Biochemist: The target is outer membrane protein P6 from a mine drainage metagenome, possibly one domain of it. The site spans a helix and nearby strands and loops.

Target: MVDNPGARVTLQGNTDPRGSREYNLGLGERRANSVEQAMEALGANADQFTVVSYGKERPVCNEMTEACWAKDRRVDIVYTKTE

Starting nanobody, numbered sequentially: QVQLVETGGGLVQAGGSLRLSCAASGSTSDIGLMGWFRQAPGKEREFVATILLRFGITYYADSVKGRFTISRDNGKNMVYLQMHSLKPEDTAIYYCAALDVNLEDVDEPTAYWGQGTQVTVSS

In silico complex, binder last:
């Protein structure tokens, strides 16, 4: 029996561009998992949570500065309504 | 840093209603979730209600479903707990919590807690 009939909350882990693609894929997943665990500890039920990692492949800032890299150390929280 | 201040607690008779407010201040742009917990004397703190701020998705403890409603301000800096049909068993200190999901300078999200507001429901 499936308890996920109508919505998804996707936690998208991201990293700055330093390091290998493989290392950053793993780091992105750890980031997204930590946010999921914290949300669940504060009462958000996980039935509709999905974790993905994009590693360094989805930058929001392209300059090679620490300020820019900090913006890519992020978890994007996305809600997808399904019917 | 995030500071949370709860207001709206007090004494109310059973069957009555009360509205709690939680104001968040400080570095609030990346708060992903805010919620309410409560602690009655001699008991562990328990979950009451939480809301995902960006999307308005709500979660409730079974004991309060249908009686309590969590909501948010348009500015995402305030959440409310509207309580109806209050019972003596709802007597507790009510705490606001917020989860900061900004990971620019840290590896894990940070939870912040208010000081609590007393709700007392007399029979």
């Amino acid at each position: 029996m499936v308890d996920n009939p109508g919505a998804r909350v996707t936690l998208q882990g991201n990293t700055d561009p330093r390091g290998s693609r493989e290392y950053n894929l793993g780091l992105g997943e750890r980031r997204a998992n930590s946010v999921e665990q914290a949300m669940e500890a504060l009462g958000a039920n996980a039935d509709q949570f999905t974790v993905v990692s994009y590693g360094k492949e989805r930058p929001v800032c392209n300059e090679m500065t620490e300020a820019c890299w900090a913006k890519d150390r992020r978890v994007d929280i996305v809600y997808t309504k399904t019917e | 840093q995030v500071q949370l201040v709860e207001t709206g607690g007090g004494l109310v008779q059973a069957g009555g209603s009360l509205r709690l407010s939680c104001a968040a201040s400080g570095s609030t742009s990346d708060i992903g979730l805010m919620g309410w917990f409560r602690q009655a004397p001699g008991k562990e703190r328990e979950f009451v209600a939480t809301i995902l701020l960006r999307f308005g998705i709500t979660y409730y403890a079974d004991s309060v479903k249908g009686r309590f409603t969590i909501s948010r301000d348009n500015g995402k800096n305030m959440v409310y707990l509207q309580m109806h049909s209050l019972k003596p068993e709802d007597t507790a200190i009510y705490y606001c919590a917020a989860l900061d999901v900004n990971l620019e300078d840290v590896d894990e999200p940070t939870a912040y807690w208010g000081q609590g507001t007393q709700v007392t429901v007399s029979s």

Structural biologist: All structures and binding outcomes here are computational estimates, and none has been measured.

Biochemist: The first step is L103F with E108Y, in the binder's CDR3. L103 touches target R31, and E108 grazes S34. Would the variant bind weaker than the start, or stronger?

Structural biologist: Weaker, the prediction says. F103 adds target V35 and R73 through V75, while Y108 stays peripheral. Binder R54 and V101 lose target I77, which may outweigh that.

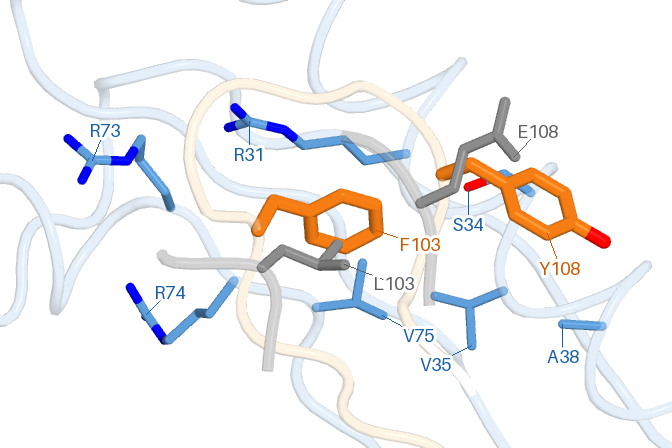
L103F and E108Y near target R31, S34 and R73, with old side chains gray, new ones orange and target residues blue. Here and below, any dashes link polar atoms that lie close in one sampled model; some don't hold up in repeat predictions, and the text doesn't count them.

Biochemist: F55 lies against target I77 through Y79, and E104 meets A70 and R73. Give me a call on F55I with E104W: keep, cut, or indifferent?

Structural biologist: Cut; predicted binding worsens. W104 adds target K71, but I55 retains only Y79, suggesting that a ring covers this strand better.

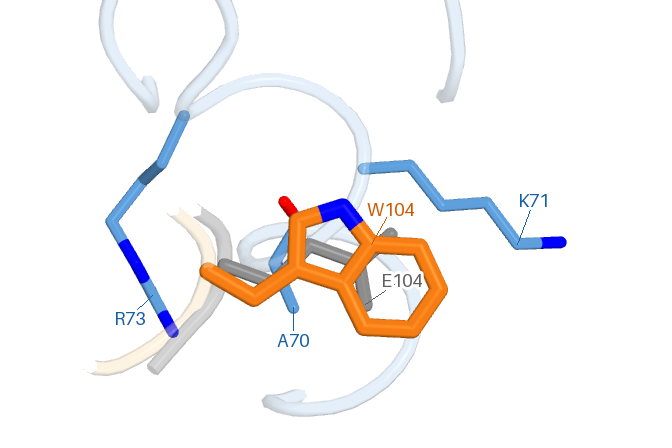
E104W beside target A70, K71 and R73.

Biochemist: I57 touches target Y79, V101 touches I77, and P109 rests on the helix. Quick sanity check on I57K, V101D and P109G: gain, loss, or wash?

Structural biologist: A large predicted loss, with no reliable docking. Charges at hydrophobic contacts or a floppier loop could be responsible.

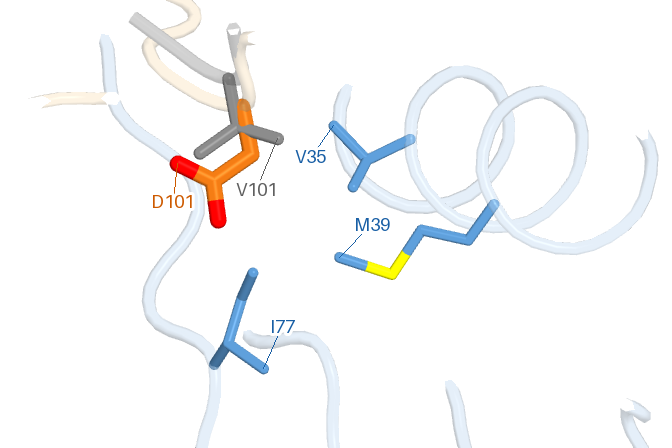
V101D laid onto the earlier pose, near target V35, M39 and I77.

Biochemist: R54 hydrogen-bonds to target I77, Y59 covers G43 through N45, and L103 meets R31. Would R54Y, Y59G and L103R bind weaker or stronger?

Structural biologist: Much weaker, as modelled. R103 pairs backbones with target V75, but the I77 bond goes and glycine uncovers the target loop, both plausible costs.

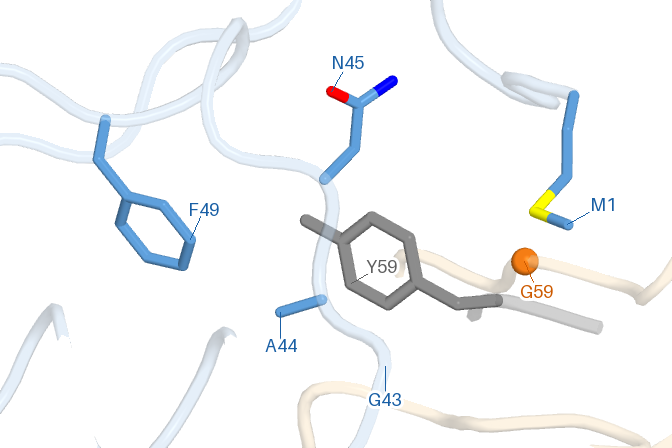
Y59G near target M1 and G43 through N45.

Biochemist: Y59S, V101I, E108L and P109Y change residues at that target loop, I77 and the helix. Keep, cut, or indifferent?

Structural biologist: Cut; computed binding worsens sharply. No convincing complex emerges, so contacts cannot identify the culprit.

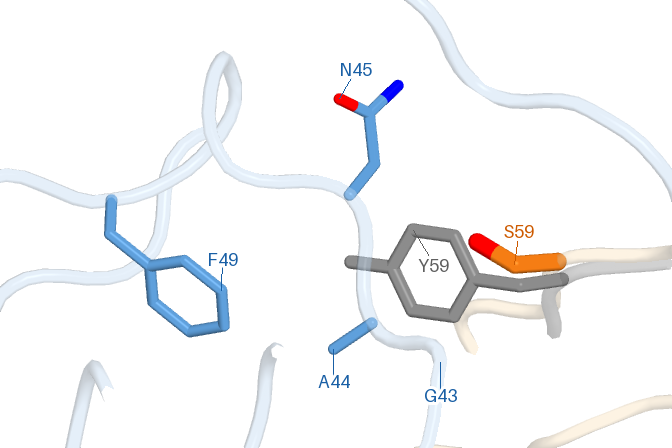
Y59S near target G43, A44 and N45.

Biochemist: L52 touches target V9, F55 the I77 strand, and L103 R31. L52I, F55Y and L103F: gain, loss, or wash?

Structural biologist: A predicted gain, making this the best design so far. I52 meets target M39, Y55 hydrogen-bonds to Y79's backbone, and F103 nestles against R31, V35 and V75. L103F also appeared in a losing step, so its companions seem to matter.

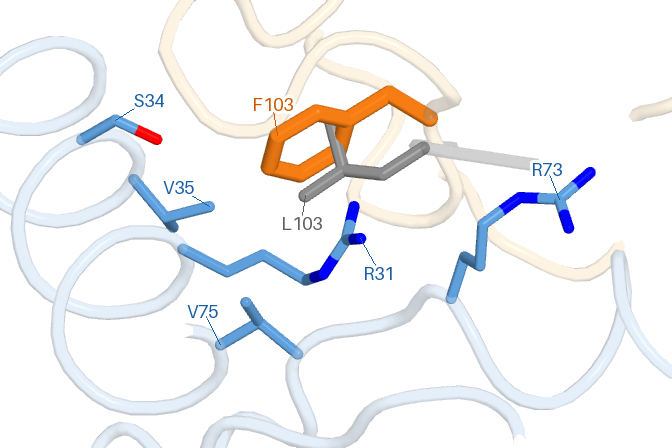
L103F among target R31, V35, R73 and V75.

Biochemist: Now R54 grazes target I77, Y55 holds Y79, Y59 covers the G43 loop, and L99 meets A38, M39 and L42. Would R54L, Y55W, Y59M and L99F bind weaker or stronger?

Structural biologist: Far weaker is the prediction, without a dependable pose. Losing the tyrosine hydrogen bond or crowding the helix might explain it.

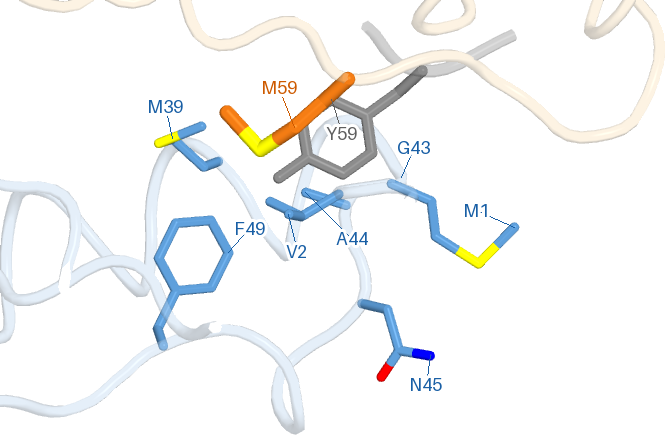
Y59M near target M39, G43 and A44.

Biochemist: T50 hydrogen-bonds to target L42, and V106 touches L27, R30 and R31. Your call on T50V and V106Y, with Y55W and L99Q at the strand and helix?

Structural biologist: Cut; expected binding falls steeply, and placement is uncertain. Valine lacks threonine's hydroxyl and glutamine brings polarity to a greasy patch; either could hurt.

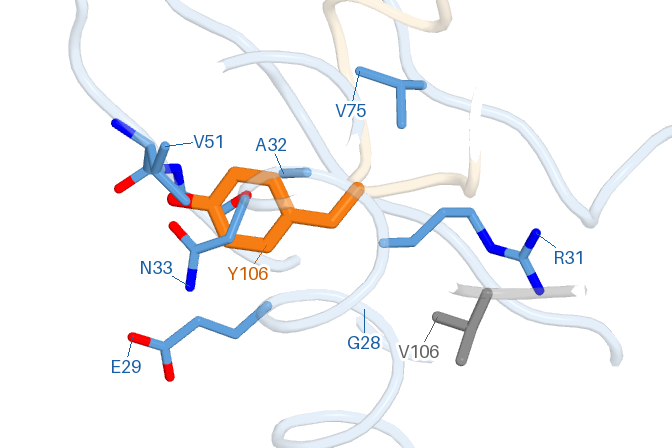
V106Y laid onto the earlier pose, near target G28, R31 and A32.

Biochemist: E104 forms a salt bridge with target R73 but sits near E66, while A111 has no steady contact. E104G with A111V: gain, loss, or wash?

Structural biologist: A computed gain, and both carry forward. G104's backbone hydrogen-bonds to target R73, and V111 reaches L42. Relieved charge repulsion or added packing may repay the lost salt bridge.

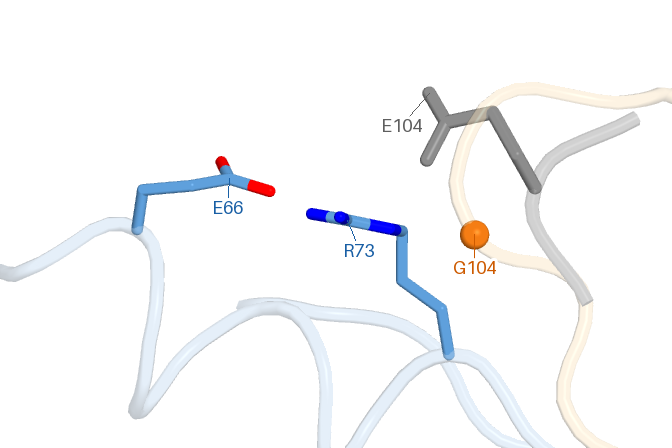
E104G near target E66 and R73.

Biochemist: G32 skims target I77, L99 touches A38, F103 lies between R31 and V75, and D107 skims S34. Would G32L, L99F, F103V and D107V bind weaker or stronger?

Structural biologist: Much weaker in the model, with no trustworthy arrangement. Removing the binder's well-packed F103 ring is one suspect.

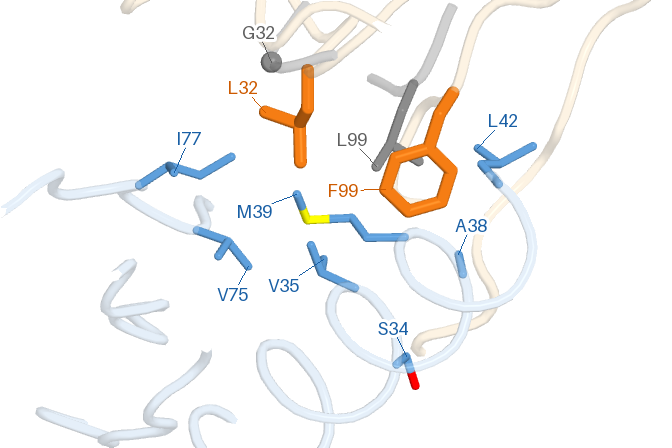
L99F and G32L near target A38, M39, L42 and I77.

Biochemist: L33 touches target M39 and L42, Y59 covers the G43 loop, N102 hydrogen-bonds to A70, and V106 now lacks a steady partner. L33A, Y59W, N102S and V106S: keep, cut, or indifferent?

Structural biologist: Keep all four; predicted binding improves. W59 extends to target M39 and F49 and hydrogen-bonds to Q48, while S106's backbone bonds to R31. The broader ring plausibly helps, though no substitution is isolated.

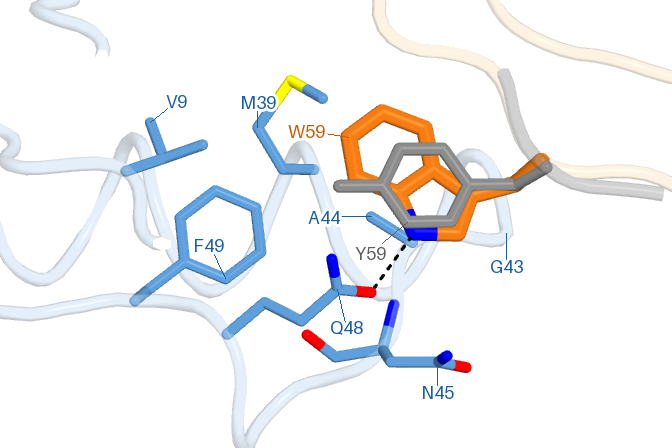
Y59W near target M39, Q48 and F49.

Biochemist: T50 bonds to target L42's backbone, and S106 to R31. T50F with S106W: gain, loss, or wash?

Structural biologist: A large modelled loss. Both hydrogen bonds disappear. F50 reaches target M39 while binder W59 loses M39 and G43, suggesting competition for space.

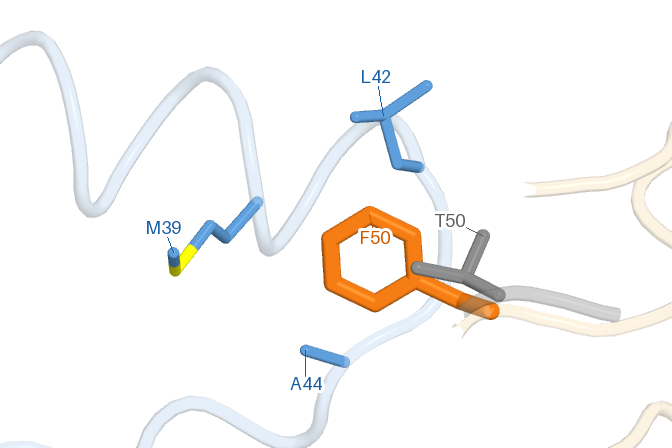
T50F beside target M39, L42 and A44.

Biochemist: In CDR1, G32 brushes target I77 and A33 touches M39. Would G32Y with A33S bind weaker than the best design so far, or stronger?

Structural biologist: Far weaker, by prediction. Y32 meets target I77 and S33 keeps M39, but binder I52 loses V9 and I77, and W59 loses M39. The pair may unsettle CDR2's packing.

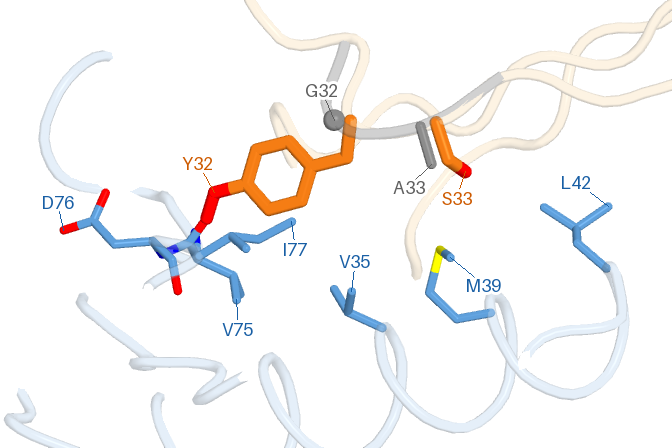
G32Y and A33S near target M39 and I77.

Biochemist: W59 spans target M39 and F49, F103 touches V35 and V75, and D107 now forms a salt bridge with R30. Your call on W59Y, F103Y and D107S?

Structural biologist: Cut; computed binding is much worse. Y103 gains hydrogen bonds but leaves target V35, Y59 loses M39 and F49, and the salt bridge vanishes. The new bonds apparently cannot compensate.

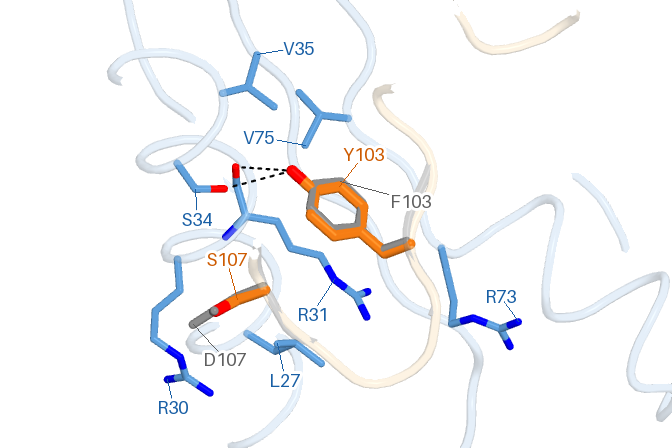
F103Y and D107S near target R30, R31, S34 and V35.

Biochemist: T50 holds target L42, I52 touches V9, M39 and I77, and L99 lines the helix. T50F, I52V and L99V: gain, loss, or wash?

Structural biologist: A heavy predicted loss. F50 forfeits the hydrogen bond, V52 keeps only target I77, and V99 hardly reaches L42. The valines are probably too short.

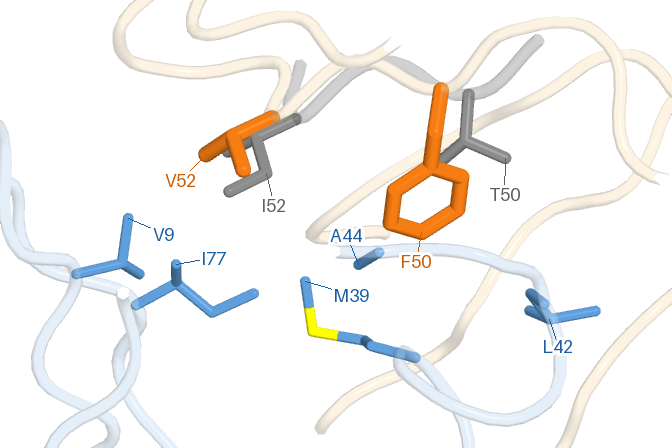
T50F and I52V near target V9, M39, L42 and I77.

Biochemist: T50R and D107S replace partners of target L42 and R30. Weaker or stronger?

Structural biologist: Much weaker, as computed. R50 still bonds to target L42, but binder W59 loses M39 and G43, and S107 lacks the salt bridge. Bulk, lost charge or both may matter.

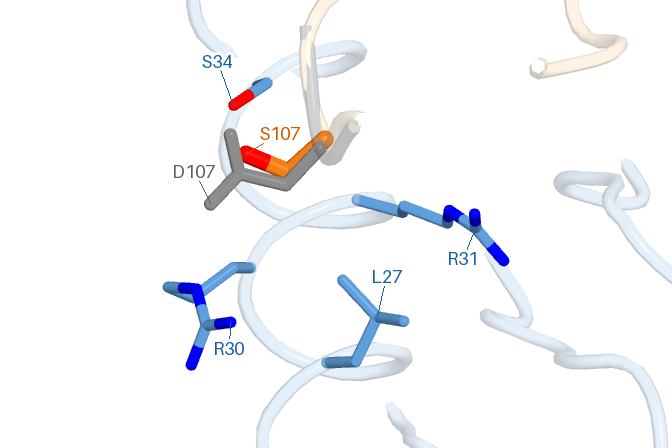
D107S near target R30, R31 and S34.

Biochemist: G56 grazes target N4, I57 touches N4, A7 and Y79, S102 skims R73, and F103 pairs backbones with it. G56L, I57A, S102P and F103P: keep, cut, or indifferent?

Structural biologist: Cut; predicted binding drops greatly, with no credible pose. Prolines lack an amide hydrogen and restrict the backbone, which could disrupt that pairing.

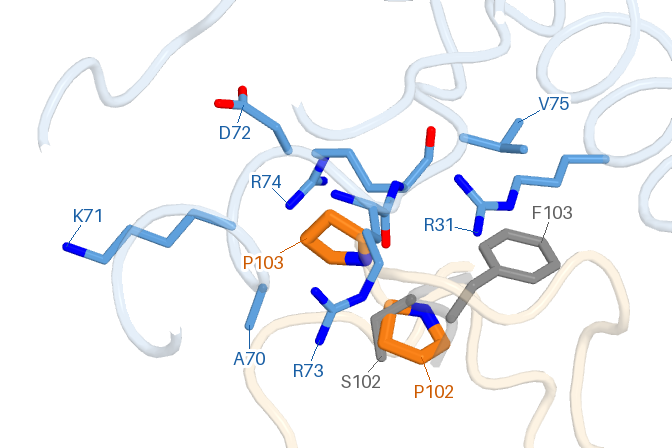
F103P and S102P laid onto the earlier pose, near target R31, R73 and V75.

Biochemist: G56F and I57S alter the same residues near target N4, and L99Y alters a partner of A38, M39 and L42. Gain, loss, or wash?

Structural biologist: A large expected loss, again without a settled complex. Crowding by the rings or lost isoleucine packing is possible, but unresolved.

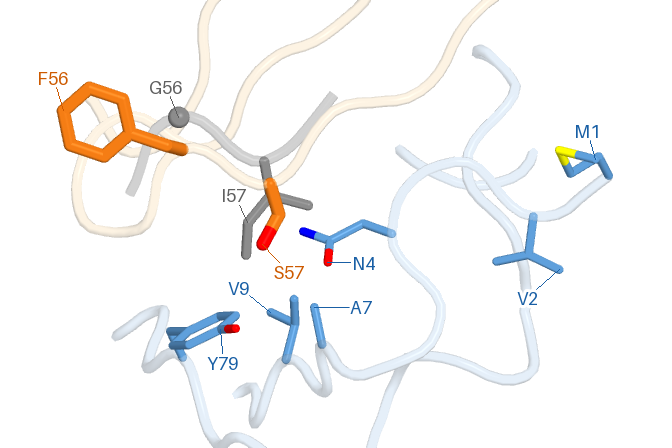
I57S and G56F near target N4, A7 and Y79.

Biochemist: Which design is best overall?

Structural biologist: The one carrying L33A, L52I, F55Y, Y59W, N102S, L103F, E104G, V106S and A111V. It is predicted to bind far better than the start, with a confidently modelled interface.

Its sequence: QVQLVETGGGLVQAGGSLRLSCAASGSTSDIGAMGWFRQAPGKEREFVATIILRYGITWYADSVKGRFTISRDNGKNMVYLQMHSLKPEDTAIYYCAALDVSFGDSDEPTVYWGQGTQVTVSS

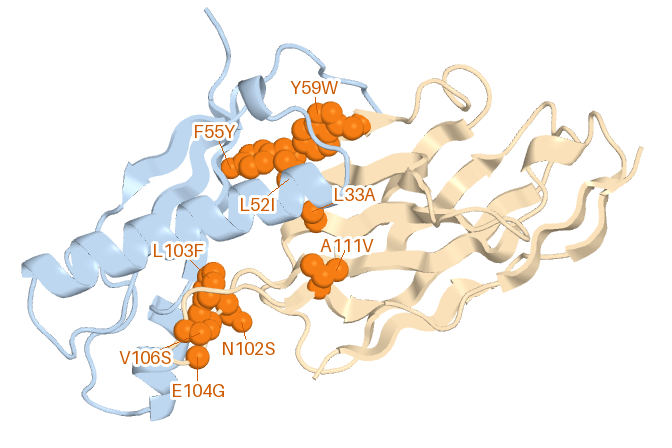
The final complex, with the target pale blue, the binder pale orange and substituted side chains as orange spheres.

Biochemist: What does this target want from a binder?

Structural biologist: The predictions favor fitted hydrophobic packing: aliphatic I52 and L99 around target M39, and aromatic Y55 at Y79, W59 at Q48 and F49, and F103 between R31, V35 and V75. They also favor small, polar T50 bonding to target L42, binder V101 and F103 pairing backbones with target V75 and R73, and acidic D107 facing target R30.

They disfavor bulk at binder positions 32, 50 and 56, replacing I57 or L99, and prolines in the paired stretch of CDR3. Since every step combines substitutions, each single-position preference remains an inference.